# Nanobody design against a RelE/ParE family toxin

The target is a type II toxin-antitoxin system RelE/ParE family toxin from a Deltaproteobacteria bacterium.

Target sequence: MSYCIQVHPEAGILLRTLAPYAVLRLGRALADLADTIGTASEGGVHDLRIDDCVVRFVVDHARRMLEVIHVEQREPLADPMYGLGSSR

Starting nanobody, numbered sequentially along the chain: QVQLQESGGGLVQAGGSLRLSCAASGRTFSLFIMGWFRQAPGKEREFVTAINLSSGSTNYADSVKGRFTISRDNAKNTAYLQMNSLKPEDTAVYYCAGFSLSTKTFGEMFQYWGQGTQVTVSS

Predicted structure:
């Protein structure tokens, strides 16, 4: 029995901005995990890394869910940018 | 639910062309990615190409760049794969894939697969 994949709002917004191949590869990997995860697998927070994308998800065995809570297409750039009037 | 149906596979000589179609039906309003994967005997399924149905943004595997073209007809909920300059290495079952994410506060994510269509490229 596979787990349901639910996407938190912020992660959904980020998913819609990814390159299409990244979305499909992430979706395939998450679907495979959902099909293979059983109650013997460790619950809690996990990261899935595919190419330059990282997906953070929570395994919730009680609800039989994979909850996608964060998506990052590549390493975040540091936000102390030098700019006019900007404190960063 | 979304159903995906591939068509257009077949036998073709090396150097030839084929065009695959993938028609989506059902609850397609949240479908925003369509694409193609392929699987040769004894190998893992590999990415070929995909398109974002909203933006038109596309991606291609390096092995098919310049030879394959993905396109879409949003009115028909159909994606097309034009395959040119085919090589024996392109022989595989080609699977259409779709990705949907509902627009509710917590989106439900689904990935859909067609049943596959065989492409055989003879040398």
């Amino acid at each position: 029995m596979s787990y349901c994949i639910q996407v938190h709002p912020e992660a959904g917004i980020l998913l819609r901005t990814l390159a299409p191949y990244a979305v499909l590869r992430l979706g395939r990997a998450l679907a495979d995990l959902a099909d293979t995860i059983g109650t013997a697998s460790e619950g809690g927070v996990h990261d899935l890394r595919i190419d330059d994308c990282v997906v953070r998800f929570v395994v919730d065995h009680a609800r039989r869910m994979l909850e996608v809570i964060h998506v990052e297409q590549r390493e975040p750039l540091a936000d102390p940018m030098y700019g006019l009037g900007s404190s960063r | 639910q979304v159903q995906l149906q591939e068509s257009g596979g077949g036998l073709v000589q090396a150097g030839g062309s084929l065009r695959l179609s993938c028609a989506a039906s059902g609850r397609t309003f949240s479908l925003f990615i369509m694409g193609w994967f392929r699987q040769a005997p004894g190998k893992e399924r590999e990415f070929v190409t995909a398109i974002n149905l909203s933006s038109g943004s596309t991606n291609y595997a390096d092995s098919v760049k310049g030879r394959f073209t993905i396109s879409r007809d949003n009115a028909k909920n159909t994606a097309y794969l034009q395959m040119n300059s085919l090589k024996p290495e392109d022989t595989a079952v080609y699977y259409c894939a779709g990705f949907s994410l509902s627009t509710k506060t917590f989106g439900e994510m689904f990935q859909y697969w067609g049943q596959g269509t065989q492409v055989t490229v003879s040398s």

All structures and outcomes here are computed, and none has been tested by experiment.

## Contacts across the CDR loops

What happens when the binder's Gly107, in CDR3, becomes arginine?

Result: Gly107Arg scores about level with the starting design, which is kept. The backbone hydrogen bond to target Val7 survives, since it needs no side chain. Arginine adds no contact, and binder Leu101 stops packing against target Arg16.

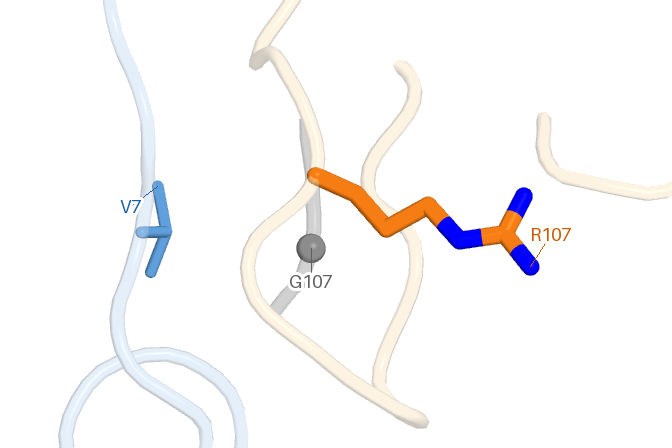
Gly107Arg beside target Val7, with the old side chain gray, the new one orange and target residues blue. Each close-up shows one of several predicted models, with close polar atoms joined by dashes; the text counts only contacts that most of the models share.

Can aspartate replace the binder's Phe99, also in CDR3?

Result: Phe99Asp scores below the starting design and is dropped. The phenyl ring lies against target Val23 and Gly27, whereas the aspartate candidate has no reliable pose. A small, charged group probably makes a poor cover for this nonpolar helical surface.

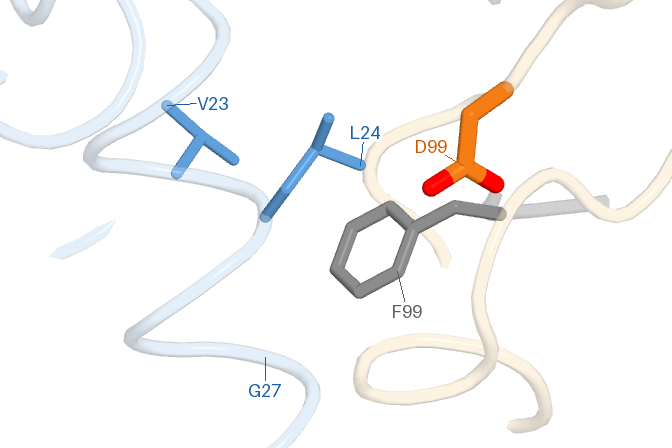
Phe99Asp with target Val23, Leu24 and Gly27.

How does leucine fare in place of Asn59 in the binder's CDR2?

Result: Asn59Leu is computed to be unfavorable. Asparagine packs against target Tyr21 and hydrogen-bonds to its backbone. Leucine is similar in size but cannot make that side-chain bond, which may be why the model cannot place this candidate with confidence.

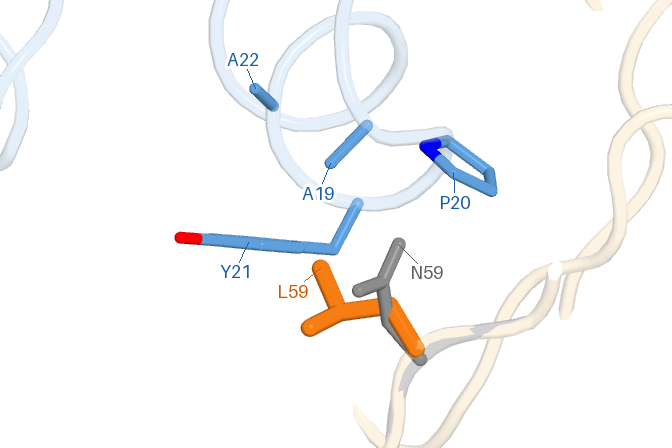
Asn59Leu laid onto the earlier pose, with target Ala19, Pro20, Tyr21 and Ala22.

What if Ser102Trp and Thr103Val are made together in CDR3?

Result: The pair scores below the starting design and is discarded. Both original residues only graze target Arg16, and their replacements yield no dependable pose. Added bulk or lost hydroxyls could be responsible, but neither substitution is tested alone.

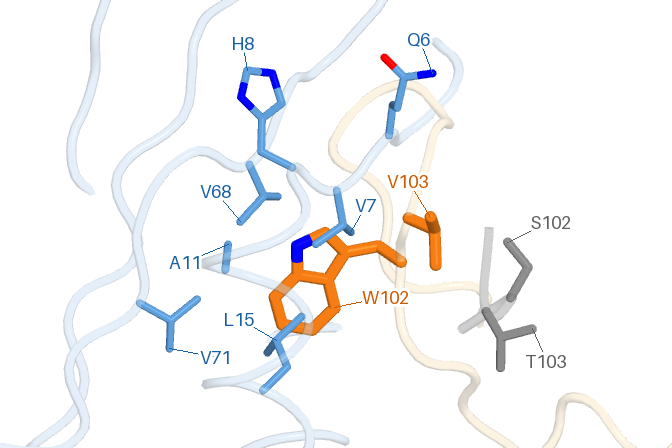
Ser102Trp and Thr103Val laid onto the earlier pose, with target residues including Val7, His8 and Leu15.

## Nonpolar side chains facing the target helices

What does an aromatic ring do at the binder's Leu101, in CDR3?

Result: Leu101Phe leaves the modelled interaction about unchanged and is not adopted. Leucine touches target Val7, Gly12 and Arg16, with a backbone hydrogen bond to Arg16. Phenylalanine trades Val7 for Leu15 and loses the bond. Binder Thr103 gains packing on Arg16 while Phe106 leaves target Pro9, so gains and losses may cancel.

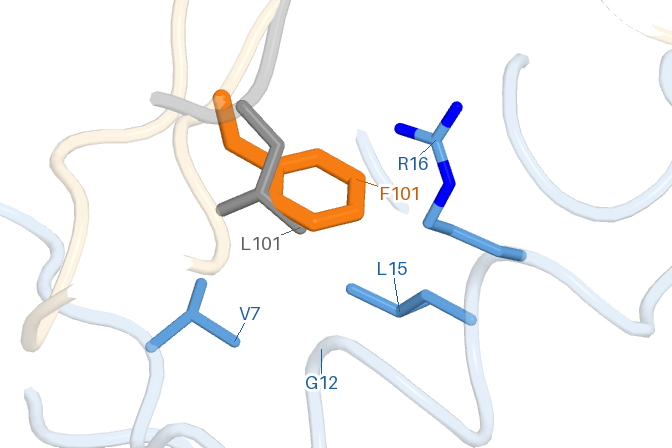
Leu101Phe with target Val7, Gly12, Leu15 and Arg16.

Does it matter if Ile33, in CDR1, is shortened to valine?

Result: With Ile33Val the modelled interaction gets stronger, making this the best design so far. Both side chains meet target Pro20, Val23 and Leu24, and binder Gln111 actually loses its hydrogen bond to the backbone of target Arg28. Valine may fit more comfortably, but the contacts do not explain the gain.

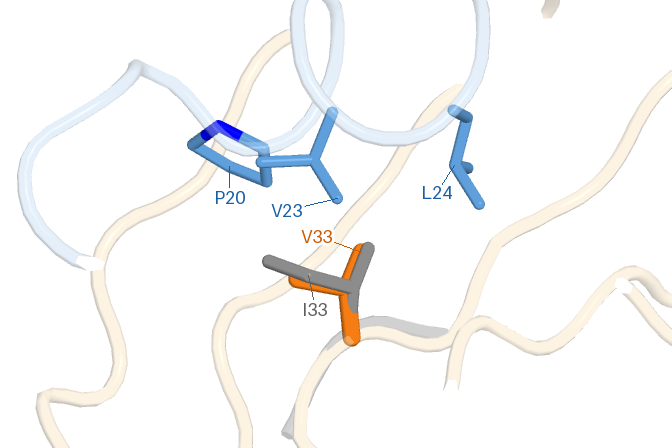
Ile33Val with target Pro20, Val23 and Leu24.

How does Leu101Phe behave with Val33 in place?

Result: It scores far below the best design so far. Here leucine nestles among target Val7, Gly12, Leu15 and Arg16 and keeps its backbone bond, while phenylalanine gives no trustworthy pose. Tolerance for the ring evidently depends on the rest of the binder, so Leu101 stays.

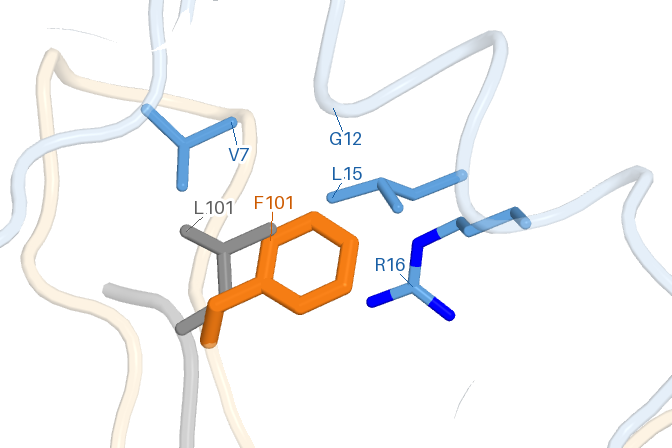
Leu101Phe in the Val33 design, with target Val7, Gly12, Leu15 and Arg16.

## CDR3 along the target's first strand

Can valine stand in for the binder's Met109?

Result: Met109Val weakens the modelled interaction and is set aside. Valine retains the backbone hydrogen bond to target Ile5 and the packing on Ile5 and Val7, but loses Gly27 and Leu30. Methionine's length appears to matter for bridging strand and helix, even though binder Gln111 regains its bond to target Arg28 in this candidate.

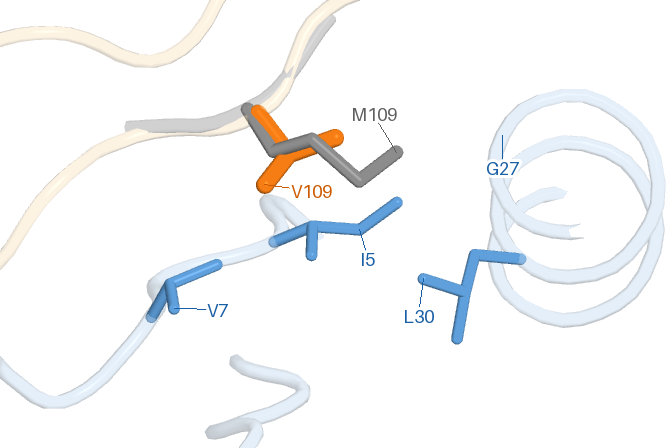
Met109Val with target Ile5, Val7, Gly27 and Leu30.

What about isoleucine at the neighboring Glu108?

Result: Glu108Ile scores above the best design so far and is carried forward. Glutamate hardly reaches target Ile5, whereas isoleucine rests on Cys4 and Gln6, although binder Leu101 loses touch with target Gly12. An uncharged, nonpolar side chain plausibly suits this face of the strand better.

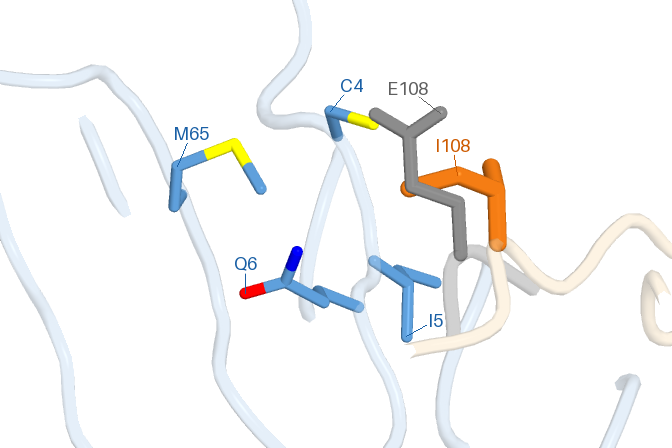
Glu108Ile with target Cys4, Ile5, Gln6 and Met65.

What follows if the binder's Gly107 becomes leucine?

Result: Gly107Leu is computed to be strongly unfavorable, and glycine stays. Leucine keeps the backbone bond to target Val7 and adds packing there, but binder Leu101 loses its backbone bond to target Arg16. Arginine, though tolerated in the starting design, also disturbed Leu101, suggesting that side chains at 107 can unsettle that part of the loop.

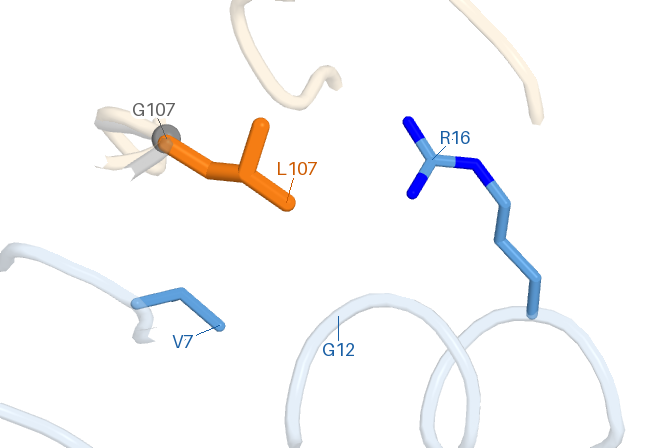
Gly107Leu with target Val7, Gly12 and Arg16.

## Paired substitutions across the loops

How do Phe32Leu in CDR1 and Phe106Pro in CDR3 work together?

Result: The pair is computed to be favorable, and both substitutions join the best design so far. Leu32 keeps target Arg16 but gives up Val23. Pro106 keeps target Gln6 but releases His8 and Pro9, and binder Thr105 now packs against Pro9. Proline may steady the loop, though neither substitution can be credited separately.

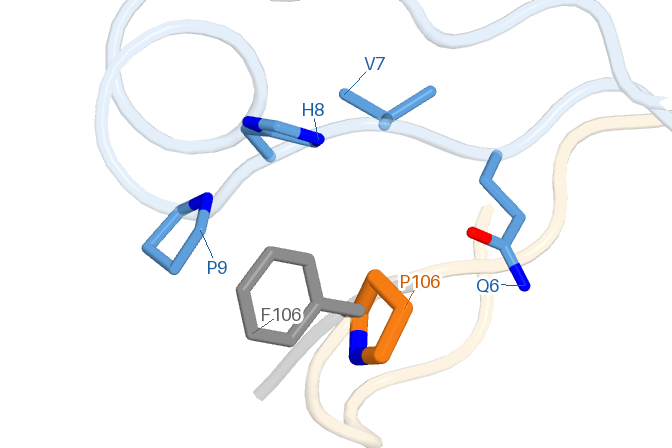
Phe106Pro with target Gln6, Val7, His8 and Pro9.

What is the effect of two positive charges, Ser57Lys in CDR2 and Met109Arg in CDR3?

Result: The modelled interaction gets much weaker, and neither is kept. The pose shifts. Ser57 only brushes target Pro20, while lysine reaches Ala19 and bonds to the backbone of Thr17. Arg109, however, holds no stable contact, forfeiting methionine's backbone bond to Ile5 and its packing on Ile5, Gly27 and Leu30.

Binder Leu101 also lets go of target Arg16, despite new contacts from binder Asn52 and Phe110. Charge at the nonpolar 109 site is a likely cause, but the pairing leaves this unproven.

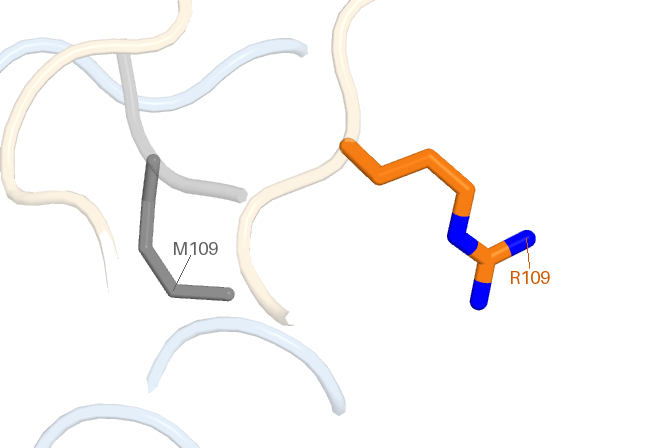
Met109Arg with the old binder laid onto the new pose, and no target residue close enough to draw.

## Side-chain size and shape in CDR3

How does phenylalanine compare with the binder's Gln111?

Result: Gln111Phe scores above the best design so far and takes its place. Glutamine hydrogen-bonds to the backbone of target Leu24 and touches Gly27 and Arg28. The ring gives up the bond but covers Leu24, Gly27, Arg28 and Ala31. This broader packing seems to outweigh both the bond and binder Ala97's lost contact with Leu24.

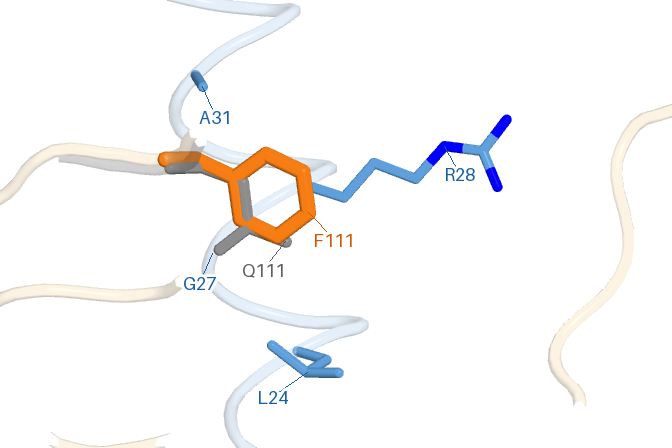
Gln111Phe with target Leu24, Gly27, Arg28 and Ala31.

What does tryptophan do at the binder's Leu101?

Result: Leu101Trp makes the modelled interaction far weaker and is rejected. Tryptophan adds target Gly12 to the packing on Val7 and Arg16, and binder Met109 picks up Val7. Yet binder residues 101 and 102 lose their backbone bonds to Arg16, and Thr105 leaves target Pro9. The bulky ring probably displaces the loop.

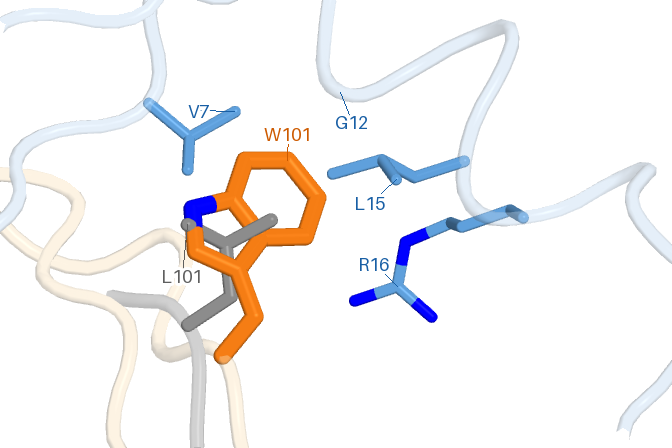
Leu101Trp with target Val7, Gly12, Leu15 and Arg16.

Does adding a hydroxyl to the binder's Phe99 change anything?

Result: Phe99Tyr is computed to be highly unfavorable, so phenylalanine remains. Either ring packs against target Val23 and Gly27, and a contact with target Leu24 merely passes from binder Ala50 to Ala97. These contacts do not account for the drop. Together with the aspartate outcome, it suggests that this site disfavors polar groups.

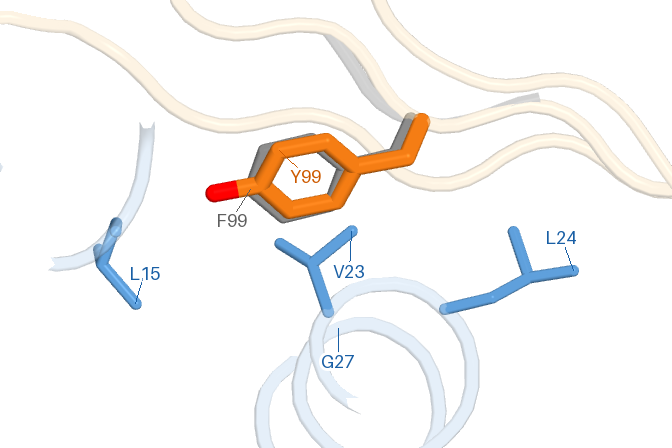
Phe99Tyr with target Leu15, Val23, Leu24 and Gly27.

Does the branching of the binder's Ile108 matter?

Result: Ile108Leu scores about the same as the best design so far, which is retained. Leucine loses the packing on target Cys4 and Gln6 and only skims Ile5, Gln6 and Met65. The earlier gain may therefore owe more to replacing glutamate than to isoleucine's particular contacts.

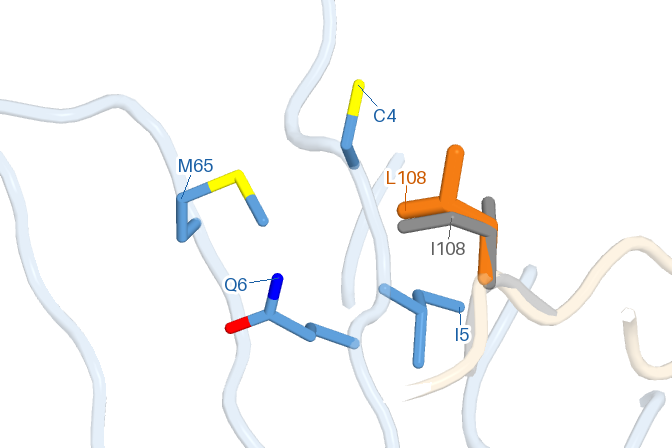
Ile108Leu with target Cys4, Ile5, Gln6 and Met65.

## What this target wants from a binder

The best design overall carries Phe32Leu, Ile33Val, Phe106Pro, Glu108Ile and Gln111Phe. It scores far above the start, with a confidently predicted interface.

Its sequence: QVQLQESGGGLVQAGGSLRLSCAASGRTFSLLVMGWFRQAPGKEREFVTAINLSSGSTNYADSVKGRFTISRDNAKNTAYLQMNSLKPEDTAVYYCAGFSLSTKTPGIMFFYWGQGTQVTVSS

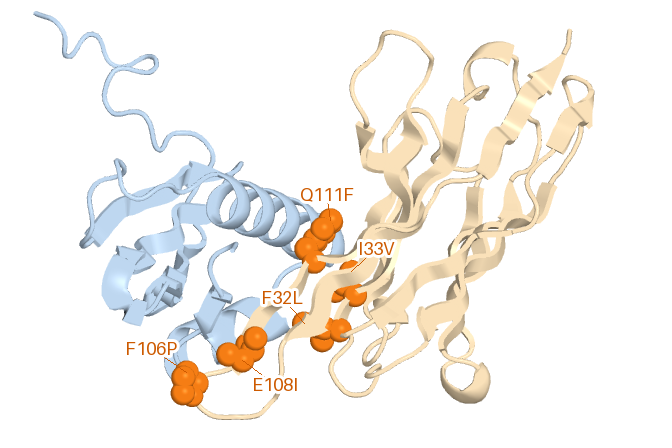
The final complex, with the target pale blue, the binder pale orange and the substituted side chains as orange spheres.

The predictions favor a CDR3 that pairs with the target strand, through backbone bonds from binder Gly107 to Val7 and from Met109 to Ile5. They favor glycine at 107, a nonpolar residue at 108, and a long, uncharged side chain at 109 that reaches target Leu30. Leucine suits 101, where the backbone joins that of Ser102 in bonding to target Arg16.

Over the target helix from Pro20 to Ala31, the model prefers nonpolar cover from binder Val33, Phe99 and Phe111, with Asn59 supplying a hydrogen bond to target Tyr21. Leu32 and Pro106 are supported only as a pair.

The predictions argue against polar groups at binder position 99, large rings at 101, leucine at 59 or 107, and shortening Met109. They also disfavor Trp102 with Val103, and Lys57 with Arg109. Added packing is a poor bargain in these models when it costs the backbone bonds to target Arg16.